Designing a minibinder against a Sphingomonas thermonuclease family protein

An exposed beta strand poses a mixed chemical problem. Its backbone offers hydrogen bonds that a binder must win from water, while the side chains around it range from oily to charged. The site considered here, on a thermonuclease family protein from an unclassified Sphingomonas, consisted of such a strand and its neighboring loops. All structures and binding effects below were computed and would need confirming by experiment.

Target sequence: MSIDIRLFGADAFEKRQMCRTTSGCWPCGKAAQDYASKLLKAKPATIRLTGKQSYGRPIGTVDVGGQDLGEMMIAAGLAVPATSYLKGDPARAQRYVAAYETAQRRQLGAHAGYFVDPAKWRHGERLSCERRSSRE

Starting minibinder, 84 residues: MAEEVELKLEKLDDGTFRLRVKFNPNLTVVFSGKDLSEVFRAWYDFLKLNGFDPEEFLGINISDPEIQKEFKKLFKEVIKEERK

In silico complex, binder last:
Amino acid sequence: MSIDIRLFGADAFEKRQMCRTTSGCWPCGKAAQDYASKLLKAKPATIRLTGKQSYGRPIGTVDVGGQDLGEMMIAAGLAVPATSYLKGDPARAQRYVAAYETAQRRQLGAHAGYFVDPAKWRHGERLSCERRSSRE
Amino acid sequence: MAEEVELKLEKLDDGTFRLRVKFNPNLTVVFSGKDLSEVFRAWYDFLKLNGFDPEEFLGINISDPEIQKEFKKLFKEVIKEERK
Repeated sequence: MSIDIRLFGADAFEKRQMCRTTSGCWPCGKAAQDYASKLLKAKPATIRLTGKQSYGRPIGTVDVGGQDLGEMMIAAGLAVPATSYLKGDPARAQRYVAAYETAQRRQLGAHAGYFVDPAKWRHGERLSCERRSSRE
Repeated sequence: MAEEVELKLEKLDDGTFRLRVKFNPNLTVVFSGKDLSEVFRAWYDFLKLNGFDPEEFLGINISDPEIQKEFKKLFKEVIKEERK
């Protein structure tokens, strides 16, 4: 069974989004998708839906193996906190921010280099390495 | 082998409702709403977005017989409205 949801409060890199290293772009969006898919195949999951949608996908939180998937992805450097959506859940906001700061300090995932915030990426912002071969 | 979907409906202290749907041992989905209609519509929307036929779930047993009665009525109404 394949379930398509958008995580509440955790903004994962988009499917086609790239991040940058010193050697160029790498597919951090695919890495984020693969990370979540591997966990969901290996462990029981509970999805708690908010009742809202984003870009035609339901929004919810996911516990996988007793752990918060959004928090795990942020800790791995594969998502960023969307704290504006977490005003009503300050305990979750605190955990997500702490996971982000730890991933940043340890240079995990996308924090090993540079990336566009997924929200800005959805609005068209790109790394130069994403635009190298598209025009001109 | 047939997998059975298990439902549990709760009314919380703040007056909201939670519908817990266990699709199989590895997947549980929780729907919330201020009333039963909102909860059942969220479930309908989830089923449609994920390629399920909501009518296949009309025969599901709910342990609370008062809620079982309202479920059958309300979910049928949601299905009819969405098929217009």

The binder's third strand paired with target residues A45, I47 and L49, while its first helix lay against target I3, L49 and P58. Each variant was made from the best design so far, called the working design. Mutations always refer to the binder.

The first variant combined L27I and F46T. Binder L27, on the third strand, had touched target M1, I3 and I47, and F46, on the helix, had touched target I3 and L49. Predicted binding dropped sharply, and no reliable complex emerged. Losing the aromatic ring or moving the leucine's branch point may have spoiled the nonpolar fit.

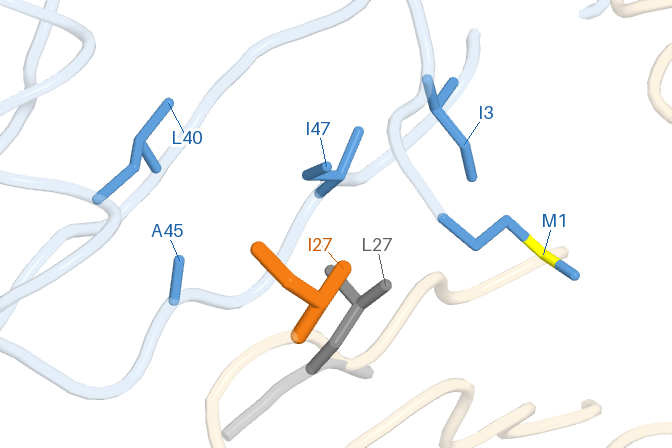
L27I, with the old side chain gray, the new one orange, and target M1, I3, L40, A45 and I47 blue. Here and below, any dashes link polar atoms that lie close in one sampled model; the description keeps to bonds found in a majority of the models.

F23N and F46I changed a second-strand phenylalanine resting on target M1 and the helix phenylalanine over target I3 and L49. This variant was predicted to perform far worse than the working design. It had no dependable placement, suggesting that at least one of these rings was important.

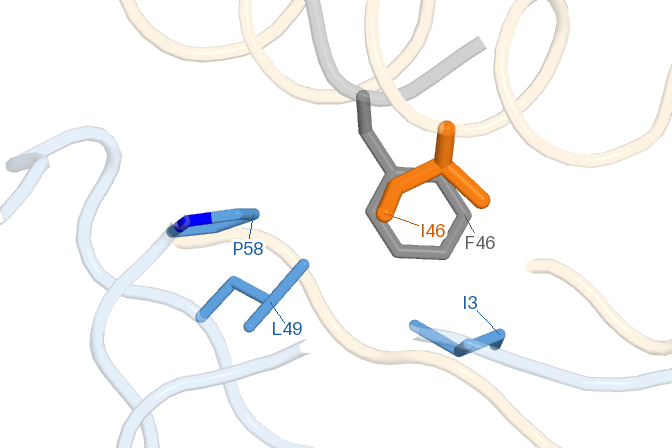
F46I beside target I3, L49 and P58.

V30D replaced a third-strand valine that lay against target R48 and made backbone hydrogen bonds with target I47 and L49. In the model, it seemed to favor complex formation. Aspartate kept those contacts and added a salt bridge to R48. Binder S32 also gained a backbone bond to target L49, while binder N50 lost its bond to target D4. The charge pairing, the longer strand pairing or both probably helped. V30D was carried forward.

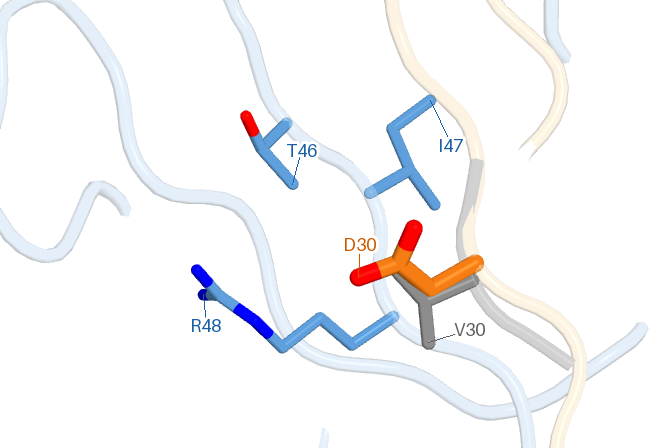
V30D with target T46, I47 and R48.

P25A and N26Y altered a binder loop, where proline had grazed target P44 and asparagine had made a backbone bond to target A45. Predicted binding held steady. Tyrosine kept the bond and leaned on target K43 and P44, but the added contact brought no evident net benefit, and the pair was not kept.

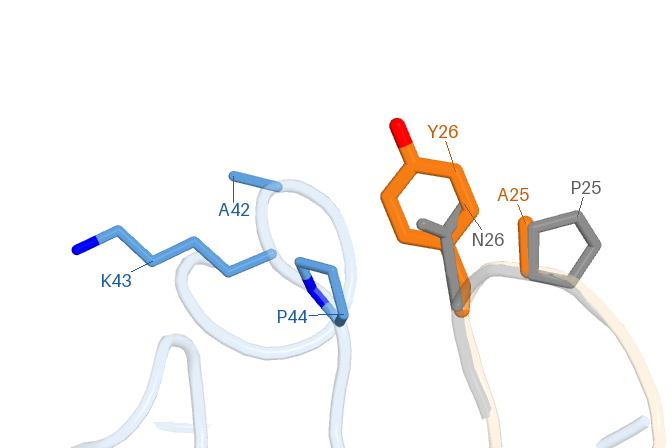
P25A and N26Y near target A42, K43 and P44.

F46Y and L49T changed helix residues that had covered target I3 and L49, and target P58, respectively. The variant performed far worse than the working design in the prediction. Tyrosine retained target L49 but lost I3, threonine touched target D4 and P58, and binder N50 regained its bond to D4. Bringing hydroxyl groups onto a largely nonpolar surface may have cost more than that bond returned.

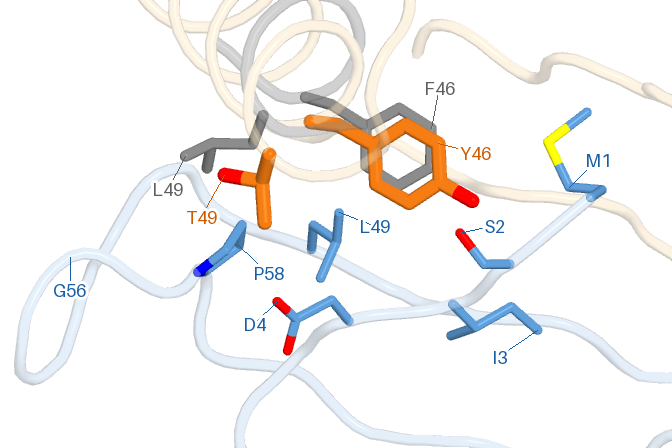
F46Y and L49T among target residues including I3, D4, L49 and P58.

F31W enlarged a third-strand residue lying on target L49, and D45S shortened a helix residue that just reached target Q53. Together they seemed to disfavor the modelled complex. Both replacements kept the same partners, so the contacts did not explain the decline.

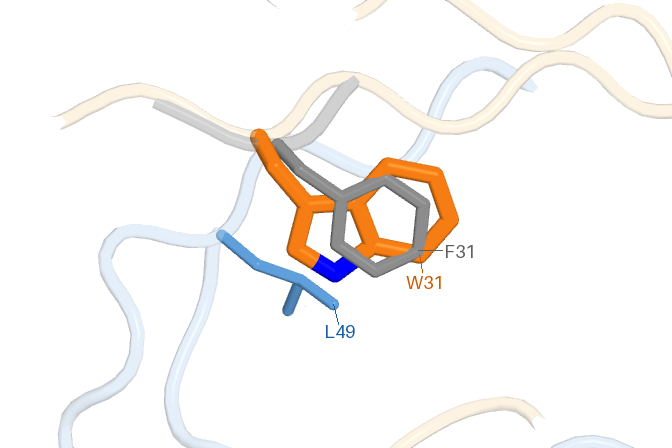
F31W next to target L49.

F23K and L49K put lysines where the binder had met target M1 and P58, respectively. Computed binding fell steeply, leaving no trustworthy bound arrangement. Charged groups are costly to remove from water, which probably made them poor partners for methionine and proline.

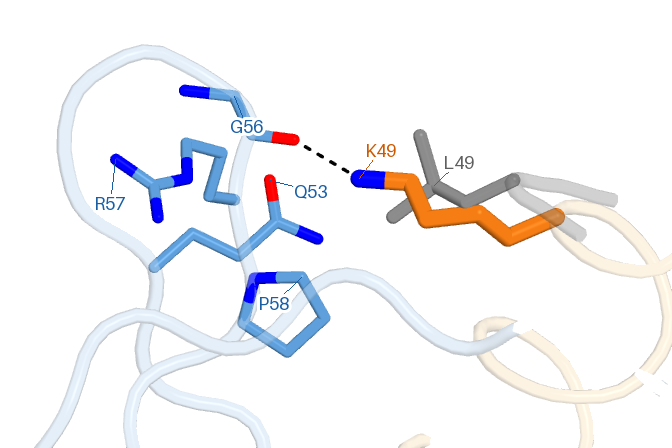
L49K with target Q53, G56, R57 and P58.

L27N and V29T changed third-strand side chains that between them had contacted target M1, I3, I47 and L49. The variant was predicted to fare far worse than the working design and could not be placed with confidence. Backbone pairing here likely needed support from nonpolar side chains.

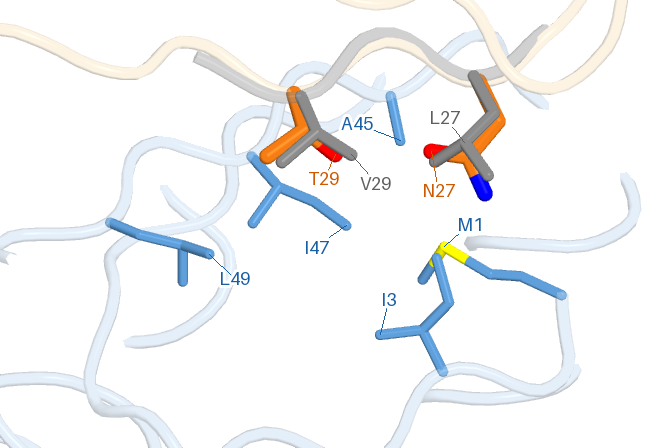
L27N and V29T with target M1, I3, A45, I47 and L49.

N26M and A42I replaced the loop asparagine bonded to target A45 and a helix alanine that brushed target G51. The pair seemed to favor complex formation in the model. Methionine kept the backbone bond and reached target K43 and P44, while isoleucine settled against target T50 and G51. Tyrosine at binder position 26 had made similar contacts without a gain, hinting at a role for A42I, but neither mutation was tested alone. Both entered the working design.

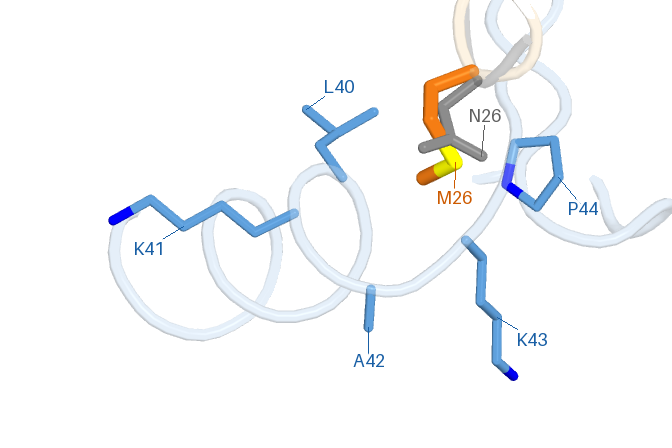
N26M alongside target L40, K41, A42, K43 and P44.

V29L and F46N altered the strand valine on target I47 and L49 and the helix phenylalanine on target I3 and L49. Predicted binding dropped heavily, with no credible complex. A small polar amide was probably a poor substitute for the ring, although the bulkier leucine could have contributed.

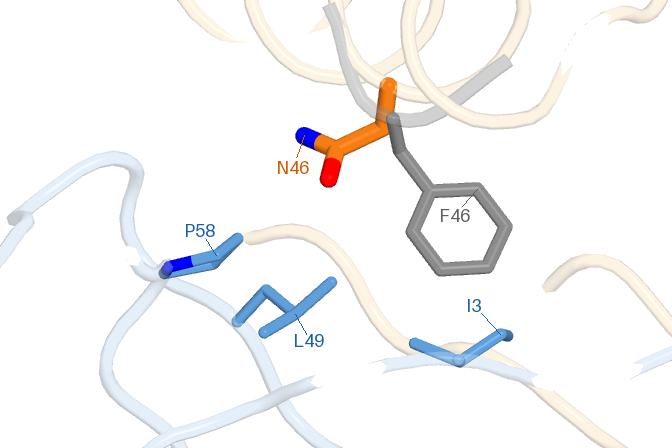
F46N near target I3, L49 and P58.

D30I replaced the aspartate paired with target R48, and F52L changed a loop residue resting on target M1. This variant performed on par with the working design in the prediction and was not adopted. Isoleucine kept the backbone bonds and lay against target T46 and R48, while leucine still touched M1. Binder R20 also no longer sat near the like-charged R48. Added packing and reduced repulsion may have offset the lost salt bridge, which appeared dispensable.

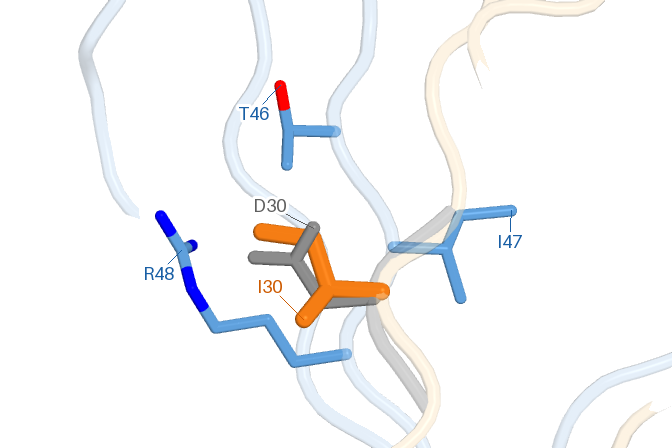
D30I beside target T46, I47 and R48.

L27A and F31Q changed strand residues that by then touched target I3 and I47, and target L49, respectively. They seemed to disfavor the computed complex. Alanine only skimmed target A45, whereas glutamine stayed on target L49. The helix contacts shifted, and binder S32 lost its backbone bond. The lost packing at binder position 27 was a plausible cause.

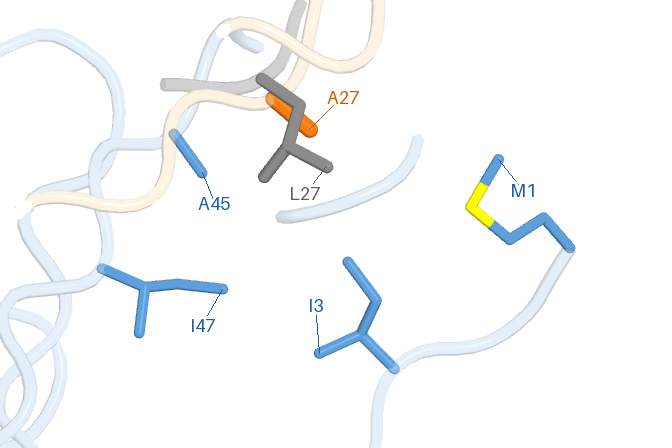
L27A with target M1, I3, A45 and I47.

L27G removed the side chain on target I3 and I47, while S32T changed the strand serine whose backbone bonded to target L49. Modelled binding fell sharply, and no reliable placement was found. Glycine may have both left a cavity and loosened the strand, though the threonine's share was unknown.

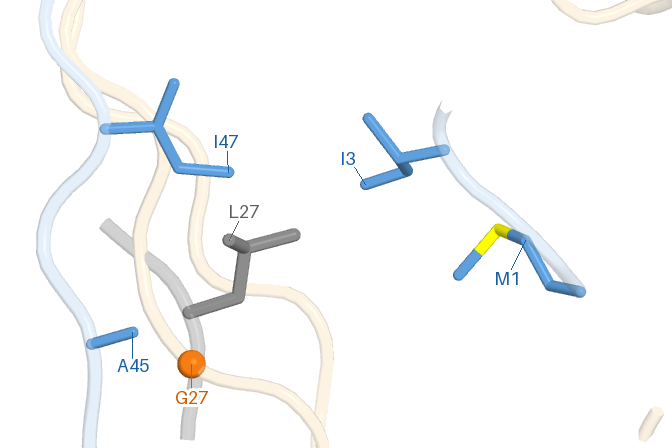
L27G near target M1, I3, A45 and I47.

V29I lengthened the strand valine touching target I47 and L49. It was predicted to perform about as well as the working design. Isoleucine kept the same partners, as might be expected of another nonpolar, beta-branched residue. Valine was retained.

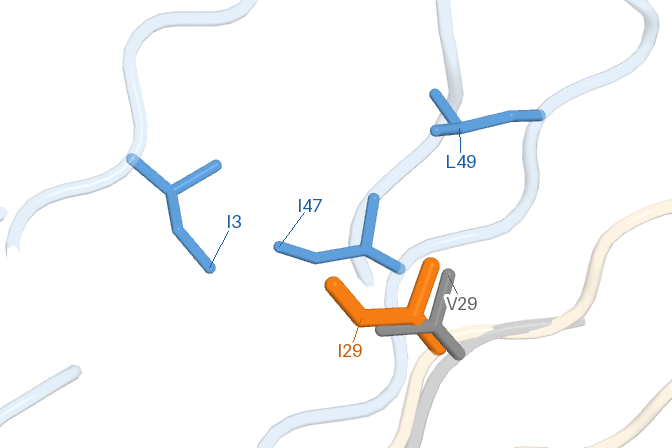
V29I with target I3, I47 and L49.

L27A and I42G trimmed the strand leucine on target I3 and I47 and the helix isoleucine on target T50 and G51. In the model, they seemed to disfavor complex formation strongly, and no convincing complex remained. This decline exceeded that of the earlier L27A variant, perhaps because strand and helix lost packing together.

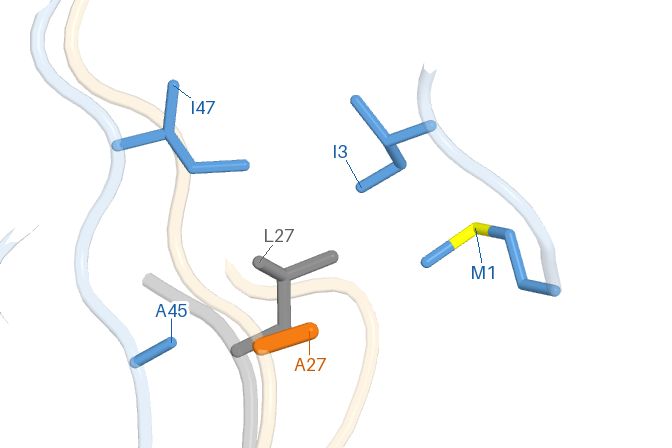
L27A beside target M1, I3, A45 and I47.

F31Q and D45M replaced the strand phenylalanine on target L49 and a helix aspartate with no consistent target contact. Predicted binding rose. Glutamine still touched target L49, and methionine spread across target G51, K52, Q53 and P58. Binder I42 traded target T50 for L49, binder F46 reached P58, and binder S32 lost its backbone bond. Binder R18 replaced R20 near target R48. The long, flexible methionine plausibly helped by covering the loop, although its effect was not isolated. Both mutations were carried forward.

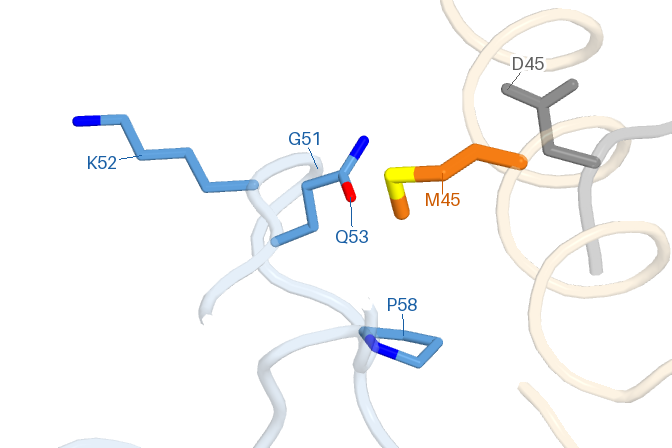
D45M with target G51, K52, Q53 and P58.

M1D and D13K changed the charges of binder loop residues that had no lasting contact with the target. The variant was predicted to perform on par with the working design. Neither new residue engaged the target, which likely explained the result, and neither was kept.

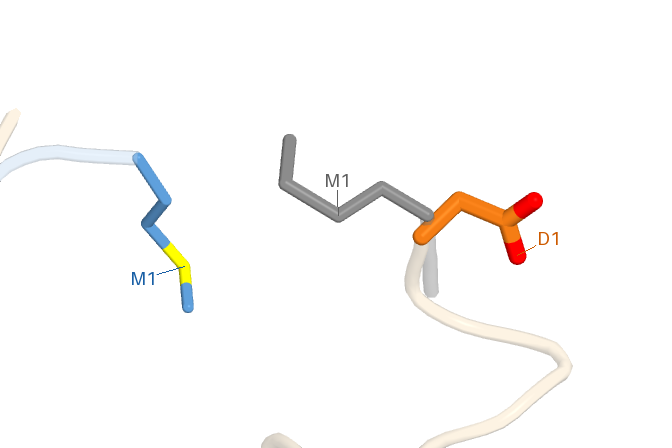
M1D on the binder, shown with the target's own M1.

The best design overall carried N26M, V30D, F31Q, A42I and D45M. It had a confidently modelled interface and was predicted to bind far better than the starting design.

Final sequence: MAEEVELKLEKLDDGTFRLRVKFNPMLTVDQSGKDLSEVFRIWYMFLKLNGFDPEEFLGINISDPEIQKEFKKLFKEVIKEERK

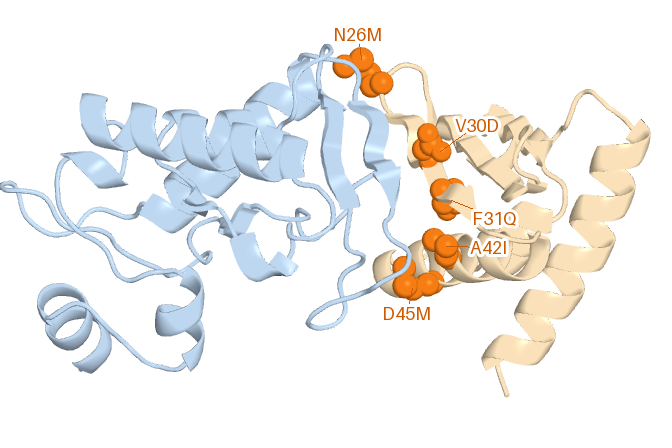
The final complex, with the target pale blue, the binder pale orange and the side chains that differ from the start as orange spheres.

The predictions favored a binder that paired its backbone with target A45, I47 and L49 and supported that pairing with nonpolar side chains. On the binder, this meant leucine at 27, valine or isoleucine at 29, and phenylalanine at 46. Binder F23 and L49 also seemed worth preserving, although evidence for them, as for 27 and 46, came only from paired mutations. Opposite target R48, binder position 30 did better with aspartate than valine, and isoleucine was comparable to aspartate when accompanied by F52L.

Around that core, the predictions favored longer side chains reaching the target's loops: binder M26 together with I42, and M45 together with Q31. They disfavored F31W combined with D45S and, most consistently, variants that shrank the core side chains or put polar or charged groups against target M1, I3, I47 and P58.